Interviewer: The target is ribosome-binding factor A from a candidate division WOR-3 bacterium: MKNRVKRVGELLKETIAEIILKEFDNPHLGLVTITAVEMTRDLKQATIFFTCYGNENKELTAKKILNNSKGYIKERLKNKIILKYMPELKFEIDETLKKQQRIDKLLKKLKADEGNNTGE

The starting nanobody, numbered sequentially along its chain, is: QVQLVESGGGLVQAGGSLRLSCVVSGSFDAILRMGWYRQAPGKQRELVAAIGYLGSTNYVDSVKGRFTISKDNAKKTVYLQMNSLKPEDTADYFCNLEVINDYTDEVWGQGTQVTVSS

Predicted structure:
């Protein structure tokens, strides 16, 4: 089944997670989890989504560190995987959980307001 | 298409050494795993050694401590260093790749003969 773009994306996800965990030596990075990789169909560009333990300042710091470290990460990738193309990398914060939590809070507020209007 | 070219086989005395090379060329998106298999006359093909993209290696018990698999990603080449060779190592040795591309998950080389004399 699954197409080559998704398979290469999963390969990058696993390999970049390994590099960050075992080979990345920056004390300011914090605890980073790679959550997804989205690639263009030509395999030349990859967006790497991550979460970072802690507050938004730690997330923004991690995003800056990771994007400033693309060259190092690409070099480590070359030592691990043989790829036809080394993609351009872009690291983005995974906002999925925050968006779901925001929606959940809004729904609870709307439900509470509805109960007040009709509860009596 | 992916193409594999093996080299380094030959005739060697017991206790000797050989180094096999397998060069990868052609069209693929990624290589997941590179390895060596062997087949002696009248026997089934067996895994000798493999190396994955995260660097983990796997060896058949009979070659542990004597054979070493390695790779050079820039040259798209996998190597098998065979030391302390025994007559039981006599076989055709085949390069094998697990790949990502549009056509196939696995590619085999043509093989290179290793003969170890007593």
């Amino acid at each position: 089944m699954k197409n080559r773009v998704k398979r290469v994306g999963e390969l990058l996800k696993e390999t970049i997670a390994e590099i960050i965990l075992k080979e990345f030596d920056n004390p300011h990075l914090g605890l980073v989890t790679i959550t997804a990789v989205e690639m263009t169909r030509d395999l030349k560009q990859a967006t790497i989504f991550f979460t970072c333990y802690g507050n938004e300042n730690k997330e923004l710091t991690a995003k800056k560190i990771l994007n400033n470290s693309k060259g190092y990460i690409k070099e480590r990738l070359k030592n691990k995987i043989i790829l036809k193309y080394m993609p351009e990398l872009k690291f983005e914060i995974d906002e999925t959980l925050k968006k779901q939590q925001r929606i959940d809070k809004l729904l609870k507020k709307l439900k509470a307001d509805e109960g007040n209007n009709t509860g009596e | 298409q992916v193409q594999l070219v093996e080299s380094g086989g030959g005739l060697v005395q017991a206790g000797g050494s050989l180094r096999l090379s397998c060069v990868v060329s052609g069209s693929f998106d990624a290589i997941l795993r590179m390895g060596w298999y062997r087949q002696a006359p009248g026997k089934q093909r067996e895994l000798v050694a493999a190396i994955g993209y995260l660097g983990s290696t796997n060896y058949v018990d009979s070659v542990k401590g004597r054979f070493t698999i390695s790779k050079d990603n820039a040259k798209k080449t996998v190597y098998l260093q065979m030391n302390s060779l025994k007559p039981e190592d006599t076989a055709d040795y085949f390069c094998n790749l697990e790949v990502i591309n549009d056509y196939t998950d696995e590619v085999w080389g043509q093989g290179t003969q290793v003969t170890v004399s007593s």

Designer: The structures here are models, so every effect on binding is a prediction rather than a measurement.

Interviewer: The first variant changes the binder's alanine 30 to arginine, tyrosine 53 to phenylalanine and aspartate 105 to glutamate. What happens?

Designer: It is a far poorer predicted binder than the start, with no reliable placement on the target. Ala30 sits lightly against target Leu11, Ile81, Ile82 and Leu83, a greasy setting that may not suit arginine. Phenylalanine also lacks the hydroxyl with which Tyr53 can hydrogen-bond to target Glu14. The start remains the running best.

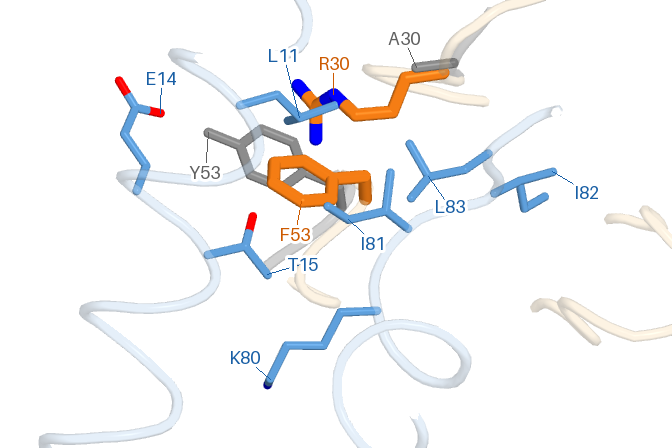
Tyrosine 53 to phenylalanine and alanine 30 to arginine are overlaid on the earlier pose, old side chains gray and new ones orange, with target residues including Leu11, Glu14 and Ile82 in blue. Throughout, dashed lines are the polar contacts of just the one model drawn; some don't hold up in repeat predictions, and the text doesn't count them.

Interviewer: What about valine 99 to leucine with isoleucine 100 to tyrosine, in CDR3?

Designer: That is a much poorer predicted binder, without a dependable pose. Val99 only grazes target Arg7, whereas Ile100 rests against target Arg4, Arg7 and Val8. A large ring may fit that helix badly, though the two substitutions aren't separated.

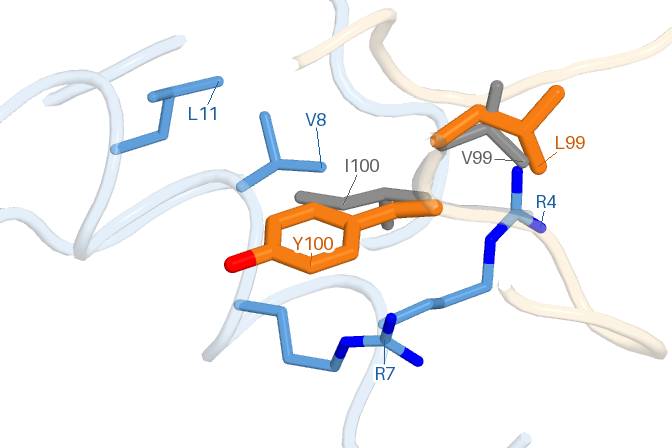
Isoleucine 100 to tyrosine and valine 99 to leucine appear beside target Arg4, Arg7 and Val8.

Interviewer: And tyrosine 53 to histidine with threonine 57 to isoleucine, in CDR2?

Designer: This is a better predicted binder, and it becomes the running best. Like tyrosine, His53 lies against target Leu11 and Ile81 and hydrogen-bonds to Glu14, a mixed surface suited to a polar ring. Position 57 has no consistent target contact either way, and binder Asn73 loses its hydrogen bond to the target's Lys80 backbone. The contacts don't explain the gain.

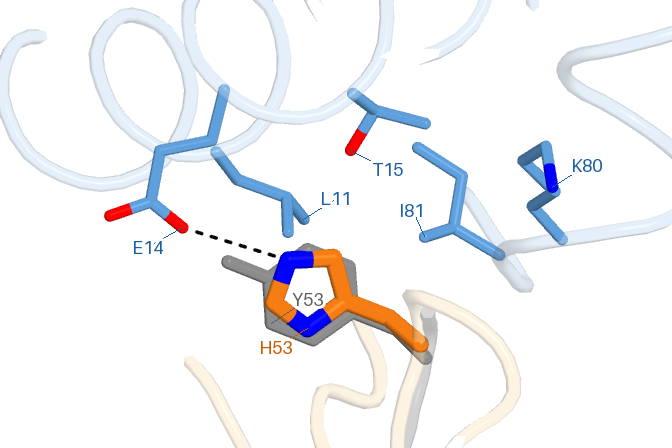
Tyrosine 53 to histidine is shown with target Leu11, Glu14 and Ile81.

Interviewer: From there, how does histidine 53 to phenylalanine with isoleucine 100 to leucine fare?

Designer: It is a far poorer predicted binder, and its placement is uncertain. Phenylalanine cannot reproduce histidine's hydrogen bond to target Glu14, while leucine branches differently from isoleucine where the binder meets target Arg4, Arg7 and Val8. Either could matter.

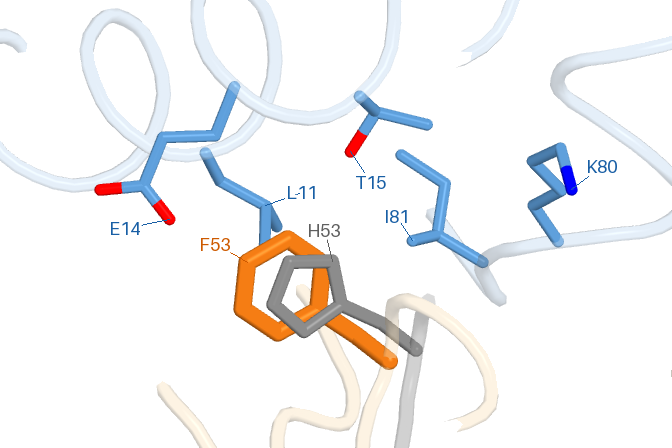
Histidine 53 to phenylalanine appears near target Leu11, Glu14 and Ile81.

Interviewer: Suppose it's histidine 53 to leucine and isoleucine 100 to tyrosine?

Designer: Again the variant is a much poorer predicted binder with no clear pose. Leucine offers target Glu14 no polar partner, and tyrosine may crowd the target helix around Arg7.

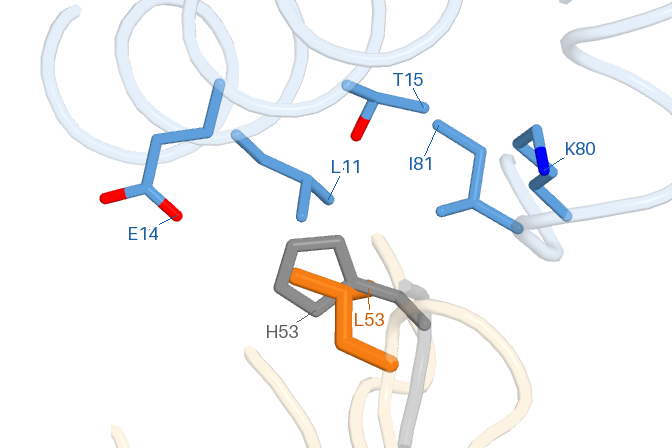
Histidine 53 to leucine is drawn with target Leu11, Glu14 and Ile81.

Interviewer: What comes of histidine 53 to glutamine, isoleucine 100 to leucine and aspartate 102 to asparagine?

Designer: The result is a far poorer predicted binder. Gln53 keeps target Leu11 and the Glu14 hydrogen bond but loses Ile81. Leu100 holds target Arg7 and Val8 but no longer lies against Arg4, and neutral Asn102 gives up the salt bridge to that same arginine. Preserving the Glu14 bond is evidently not enough.

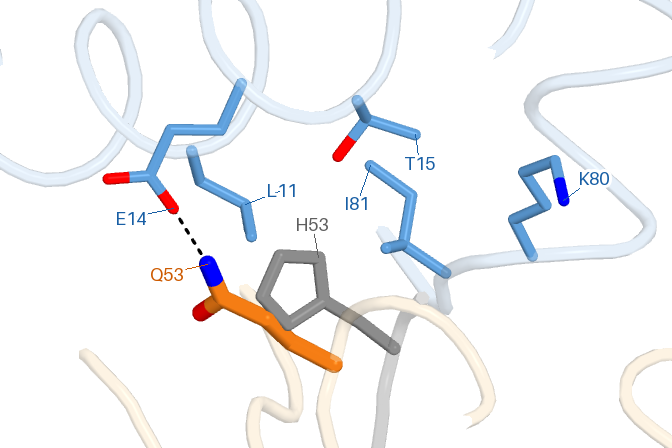
Histidine 53 to glutamine is seen alongside target Leu11, Glu14 and Ile81.

Interviewer: How about aspartate 29 to serine in CDR1, with asparagine 101 to proline?

Designer: That is a poorer predicted binder. Ser29 retains the backbone hydrogen bond to target Lys84, but loses target Leu43 and trades the Arg4 salt bridge for a hydrogen bond. Position 101 stays marginal, yet binder Asp105 loses its salt bridge to target Arg7, perhaps because proline reshapes CDR3.

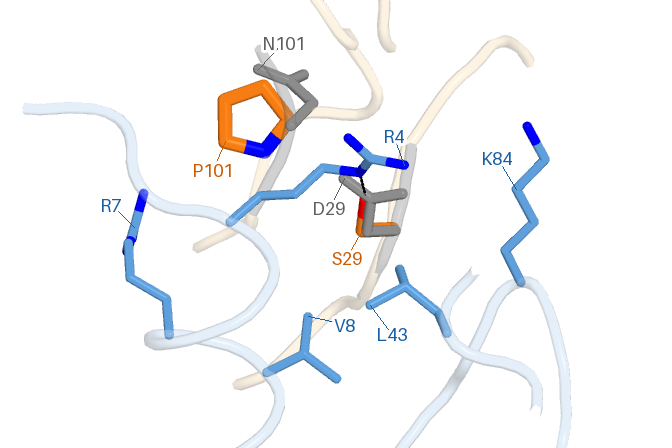
Aspartate 29 to serine and asparagine 101 to proline appear with target Arg4, Arg7, Leu43 and Lys84.

Interviewer: Next are isoleucine 31 to serine, leucine 32 to glutamine and isoleucine 100 to proline. Their effect?

Designer: The variant is a much poorer predicted binder and cannot be placed reliably. In the running best, Ile31 covers target Ile82 and Leu32 covers target Leu11. Polar replacements probably suit those hydrophobic partners less well, and proline may distort CDR3.

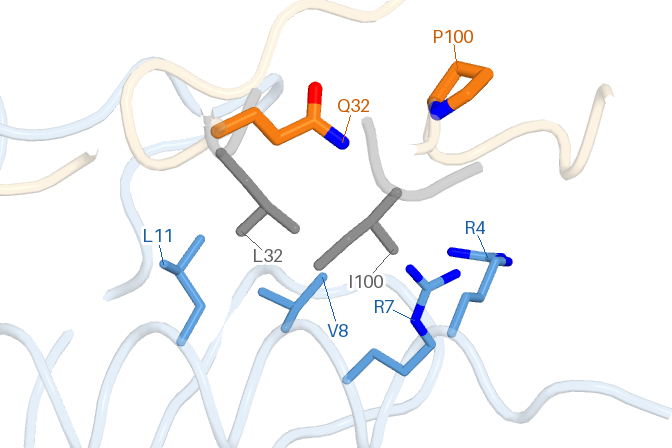
Isoleucine 100 to proline and leucine 32 to glutamine are overlaid on the earlier pose beside target Arg4, Arg7, Val8 and Leu11.

Interviewer: And leucine 54 to phenylalanine with valine 99 to glutamine?

Designer: This one is a far poorer predicted binder. Leu54 leans on target Thr15 and Glu18, while Phe54 meets Glu14 and Thr15 instead. Position 99 only brushes target Arg7 in either form. Such modest shifts don't account for so large a drop.

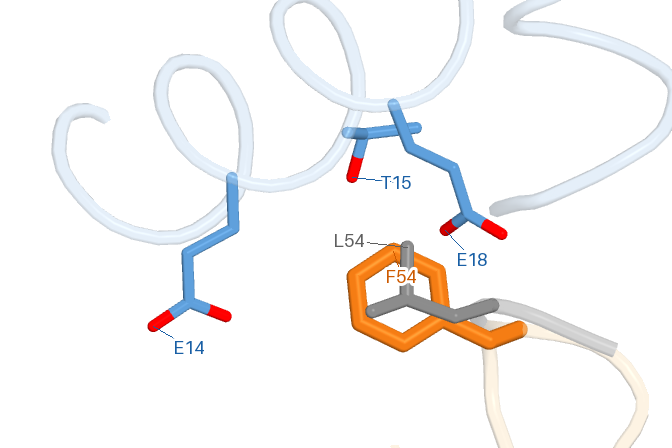
Leucine 54 to phenylalanine is shown with target Glu14, Thr15 and Glu18.

Interviewer: What if aspartate 29 to serine accompanies alanine 30 to arginine?

Designer: Then it is a much poorer predicted binder, with no trustworthy pose. The pair removes the charge that pairs with target Arg4 and adds a bulky positive side chain near target Val8, Leu11 and Ile82. Repulsion and crowding are both plausible.

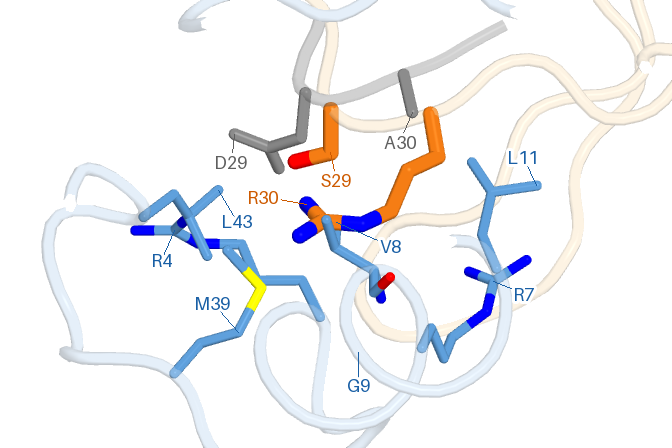
Aspartate 29 to serine and alanine 30 to arginine are overlaid on the earlier pose near target Arg4, Val8, Leu11 and Leu43.

Interviewer: Take phenylalanine 28 to leucine, isoleucine 100 to proline and aspartate 105 to leucine. How does that compare?

Designer: It is a far poorer predicted binder whose pose is unresolved. Phe28 ordinarily rests on target Ile82, Ile100 on the target helix, and Asp105 pairs with target Arg7. Leucine cannot make that salt bridge, but no single substitution can be blamed.

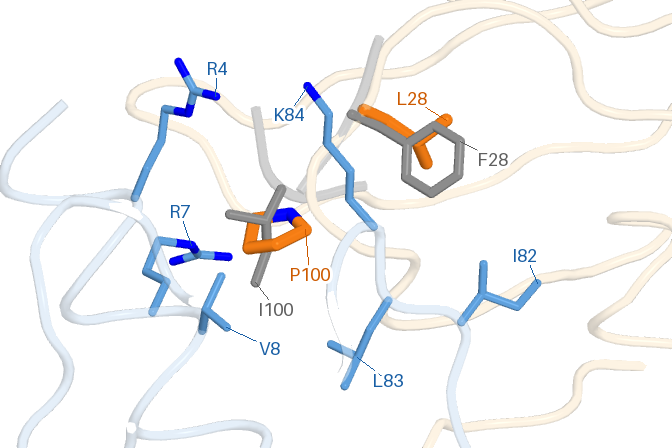
Isoleucine 100 to proline and phenylalanine 28 to leucine appear with target Arg4, Arg7, Val8 and Ile82.

Interviewer: What about histidine 53 to tyrosine with aspartate 105 to glutamate?

Designer: That combination is a poorer predicted binder. Tyr53 keeps histidine's contacts and adds packing against target Glu14, while Glu105 keeps the salt bridge to target Arg7 and also lies along it. Nothing in those contacts explains the decline.

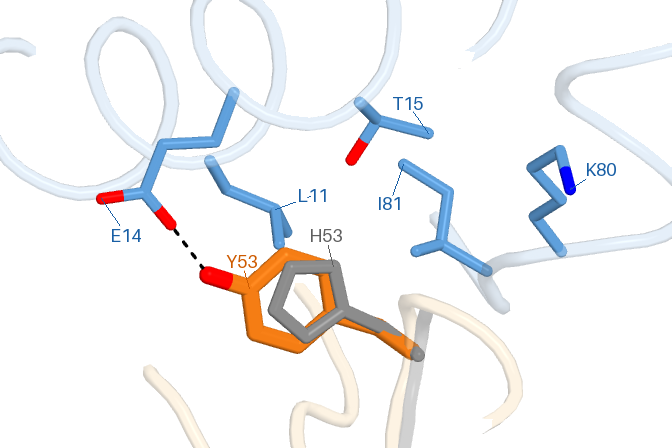
Histidine 53 to tyrosine is drawn beside target Leu11, Glu14 and Ile81.

Interviewer: And phenylalanine 28 to lysine with aspartate 29 to tryptophan?

Designer: It is a much poorer predicted binder, lacking a credible pose. A charge replaces the ring on target Ile82, and a large ring replaces the acid paired with target Arg4. Both look like chemical mismatches.

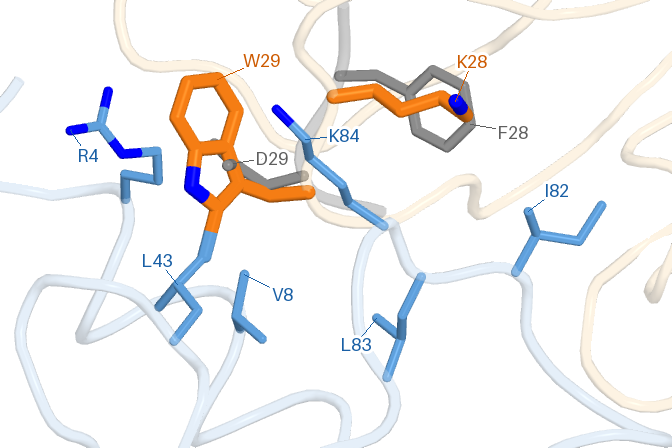
Aspartate 29 to tryptophan and phenylalanine 28 to lysine are shown near target Arg4, Leu43, Ile82 and Lys84.

Interviewer: How does phenylalanine 28 to tyrosine do with asparagine 101 to serine?

Designer: The variant is a comparable predicted binder, and the running best stays unchanged. Tyr28 still sets an aromatic ring against target Ile82, and Ser101, like asparagine, hardly reaches the target. That probably explains why little changes.

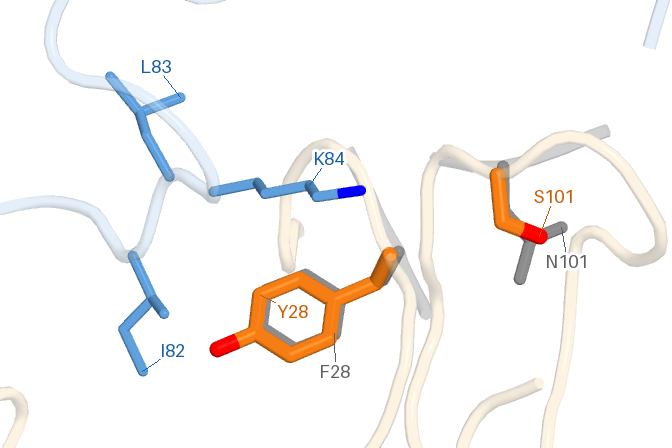
Phenylalanine 28 to tyrosine and asparagine 101 to serine appear with target Ile82, Leu83 and Lys84.

Interviewer: What follows from alanine 30 to isoleucine, isoleucine 31 to tyrosine and histidine 53 to threonine?

Designer: This is a far poorer predicted binder with no settled placement. Ile31 both touches target Ile82 and pairs with its backbone, so extra bulk at 30 and 31 may obstruct a close approach. Threonine may also be too short to reach target Glu14.

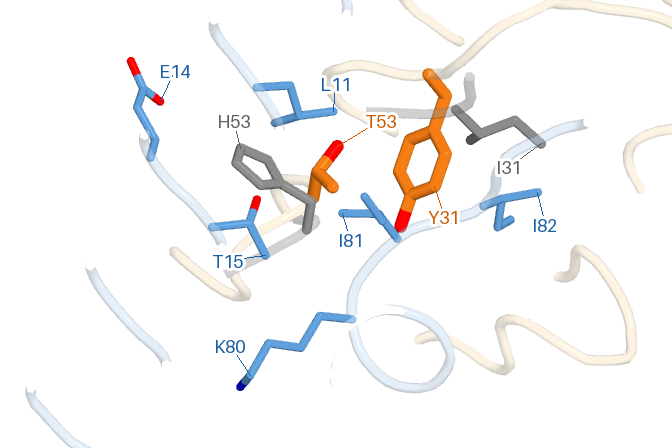
Histidine 53 to threonine and isoleucine 31 to tyrosine are seen with target Leu11, Glu14, Ile81 and Ile82.

Interviewer: And phenylalanine 28 to leucine, isoleucine 31 to leucine and isoleucine 100 to tyrosine?

Designer: That too is a much poorer predicted binder without a reliable pose. Both leucines alter the surface offered to target Ile82. Tyr100 has accompanied a large drop each time, which suggests a poor fit against the target helix, although it never appears alone.

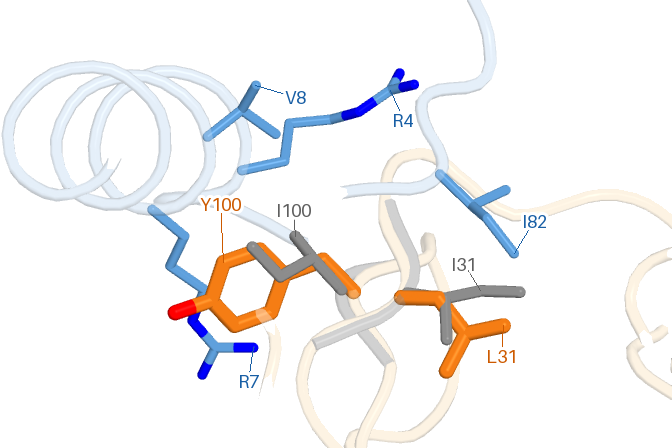
Isoleucine 100 to tyrosine and isoleucine 31 to leucine are drawn with target Arg4, Arg7, Val8 and Ile82.

Interviewer: What about methionine 34 to glutamate, asparagine 101 to aspartate and aspartate 105 to asparagine?

Designer: The outcome is a poorer predicted binder. Glu34 only skims target Ile82, where methionine sits against it. Asp101 makes no salt bridge, and Asn105 reduces the one with target Arg7 to a hydrogen bond. Binder Leu54 also loses target Thr15. Where an acid sits seems to matter more than simply adding negative charge.

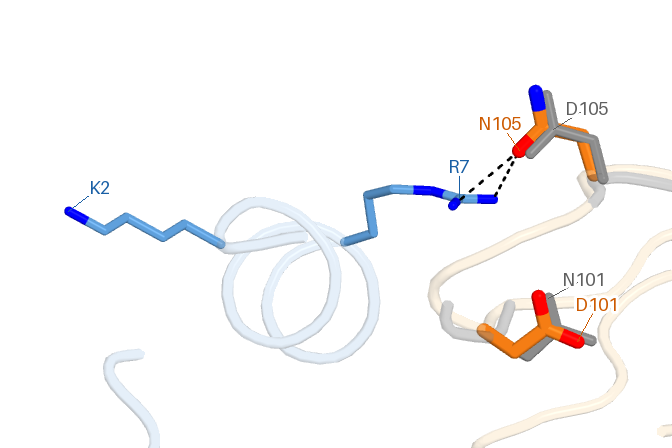
Aspartate 105 to asparagine and asparagine 101 to aspartate appear beside target Lys2 and Arg7.

Interviewer: How do leucine 32 to proline, isoleucine 100 to valine and aspartate 105 to glutamate fare?

Designer: This variant is a better predicted binder, so all three enter the running best. Pro32 keeps target Leu11, and the smaller Val100 keeps target Arg4 and Arg7 but loses Val8. Glu105 has no persistent target contact, and binder Glu98 takes over the salt bridge to Arg7. Binder Leu54 loses target Thr15 and Glu18. Proline may stiffen CDR1 while valine preserves isoleucine's branching, but the contacts don't identify the source of the gain.

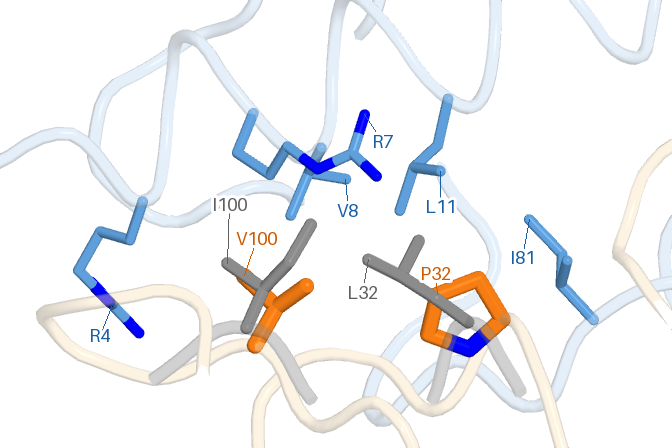
Isoleucine 100 to valine and leucine 32 to proline are shown with target Arg4, Arg7, Val8 and Leu11.

Interviewer: From that design, what do aspartate 29 to methionine, proline 32 to leucine and histidine 53 to glutamine give?

Designer: The result is a far poorer predicted binder. Met29 touches target Arg4 without a salt bridge. Leu32 and Gln53 both reach target Arg7, but Gln53 loses target Ile81. Binder Glu98 loses its Arg7 salt bridge, and binder Lys76 leaves target Ile82. New contacts from binder Asp102 and Tyr103 to the target's Met1–Asn3 stretch apparently don't compensate.

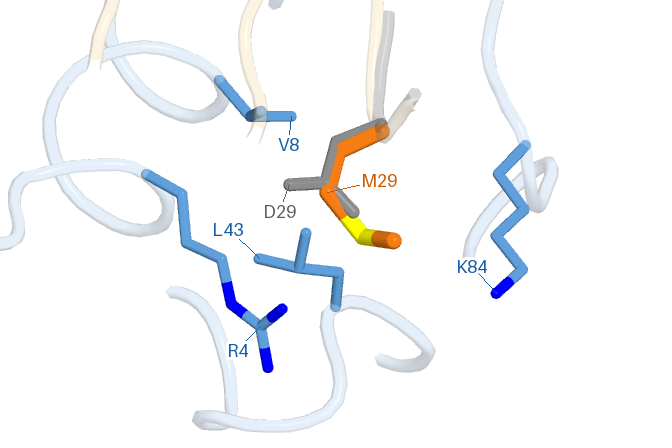
Aspartate 29 to methionine appears with target Arg4, Val8, Leu43 and Lys84.

Interviewer: Which design is best overall?

Designer: The one carrying Pro32, His53, Ile57, Val100 and Glu105. It is a better predicted binder than the start, with moderate confidence in its modeled interface: QVQLVESGGGLVQAGGSLRLSCVVSGSFDAIPRMGWYRQAPGKQRELVAAIGHLGSINYVDSVKGRFTISKDNAKKTVYLQMNSLKPEDTADYFCNLEVVNDYTEEVWGQGTQVTVSS

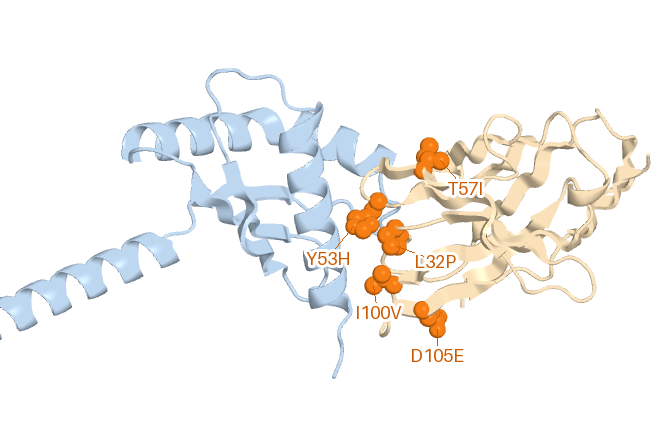
The final complex shows the target in pale blue and the binder in pale orange, with side chains that differ from the start as orange spheres.

Interviewer: So what does this target want from a binder?

Designer: The predictions favor hydrophobic cover for target Ile82, supplied by an aromatic ring at binder position 28, Ile31 and Met34, with help from framework Asn73 and Lys76. Binder positions 29 and 31 pair backbone to backbone with target Lys84 and Ile82, while framework Lys71 and Asn73 hydrogen-bond to the target backbone across residues 78 to 80.

Along the target helix, they favor a compact nonpolar residue such as proline at 32 against Leu11, and histidine at 53, which spans target Leu11 and Ile81 while bonding to Glu14. Position 100 does best with valine or isoleucine, both branched close to the backbone. Target Arg4 and Arg7 each appear to want an acid, provided in the best design by Asp29 and Glu98.

They disfavor bulk at binder position 30, losing the acid at 29, polar replacements around target Ile82, and tyrosine, proline or leucine at 100. Because every variant combines substitutions, each of these preferences remains an inference.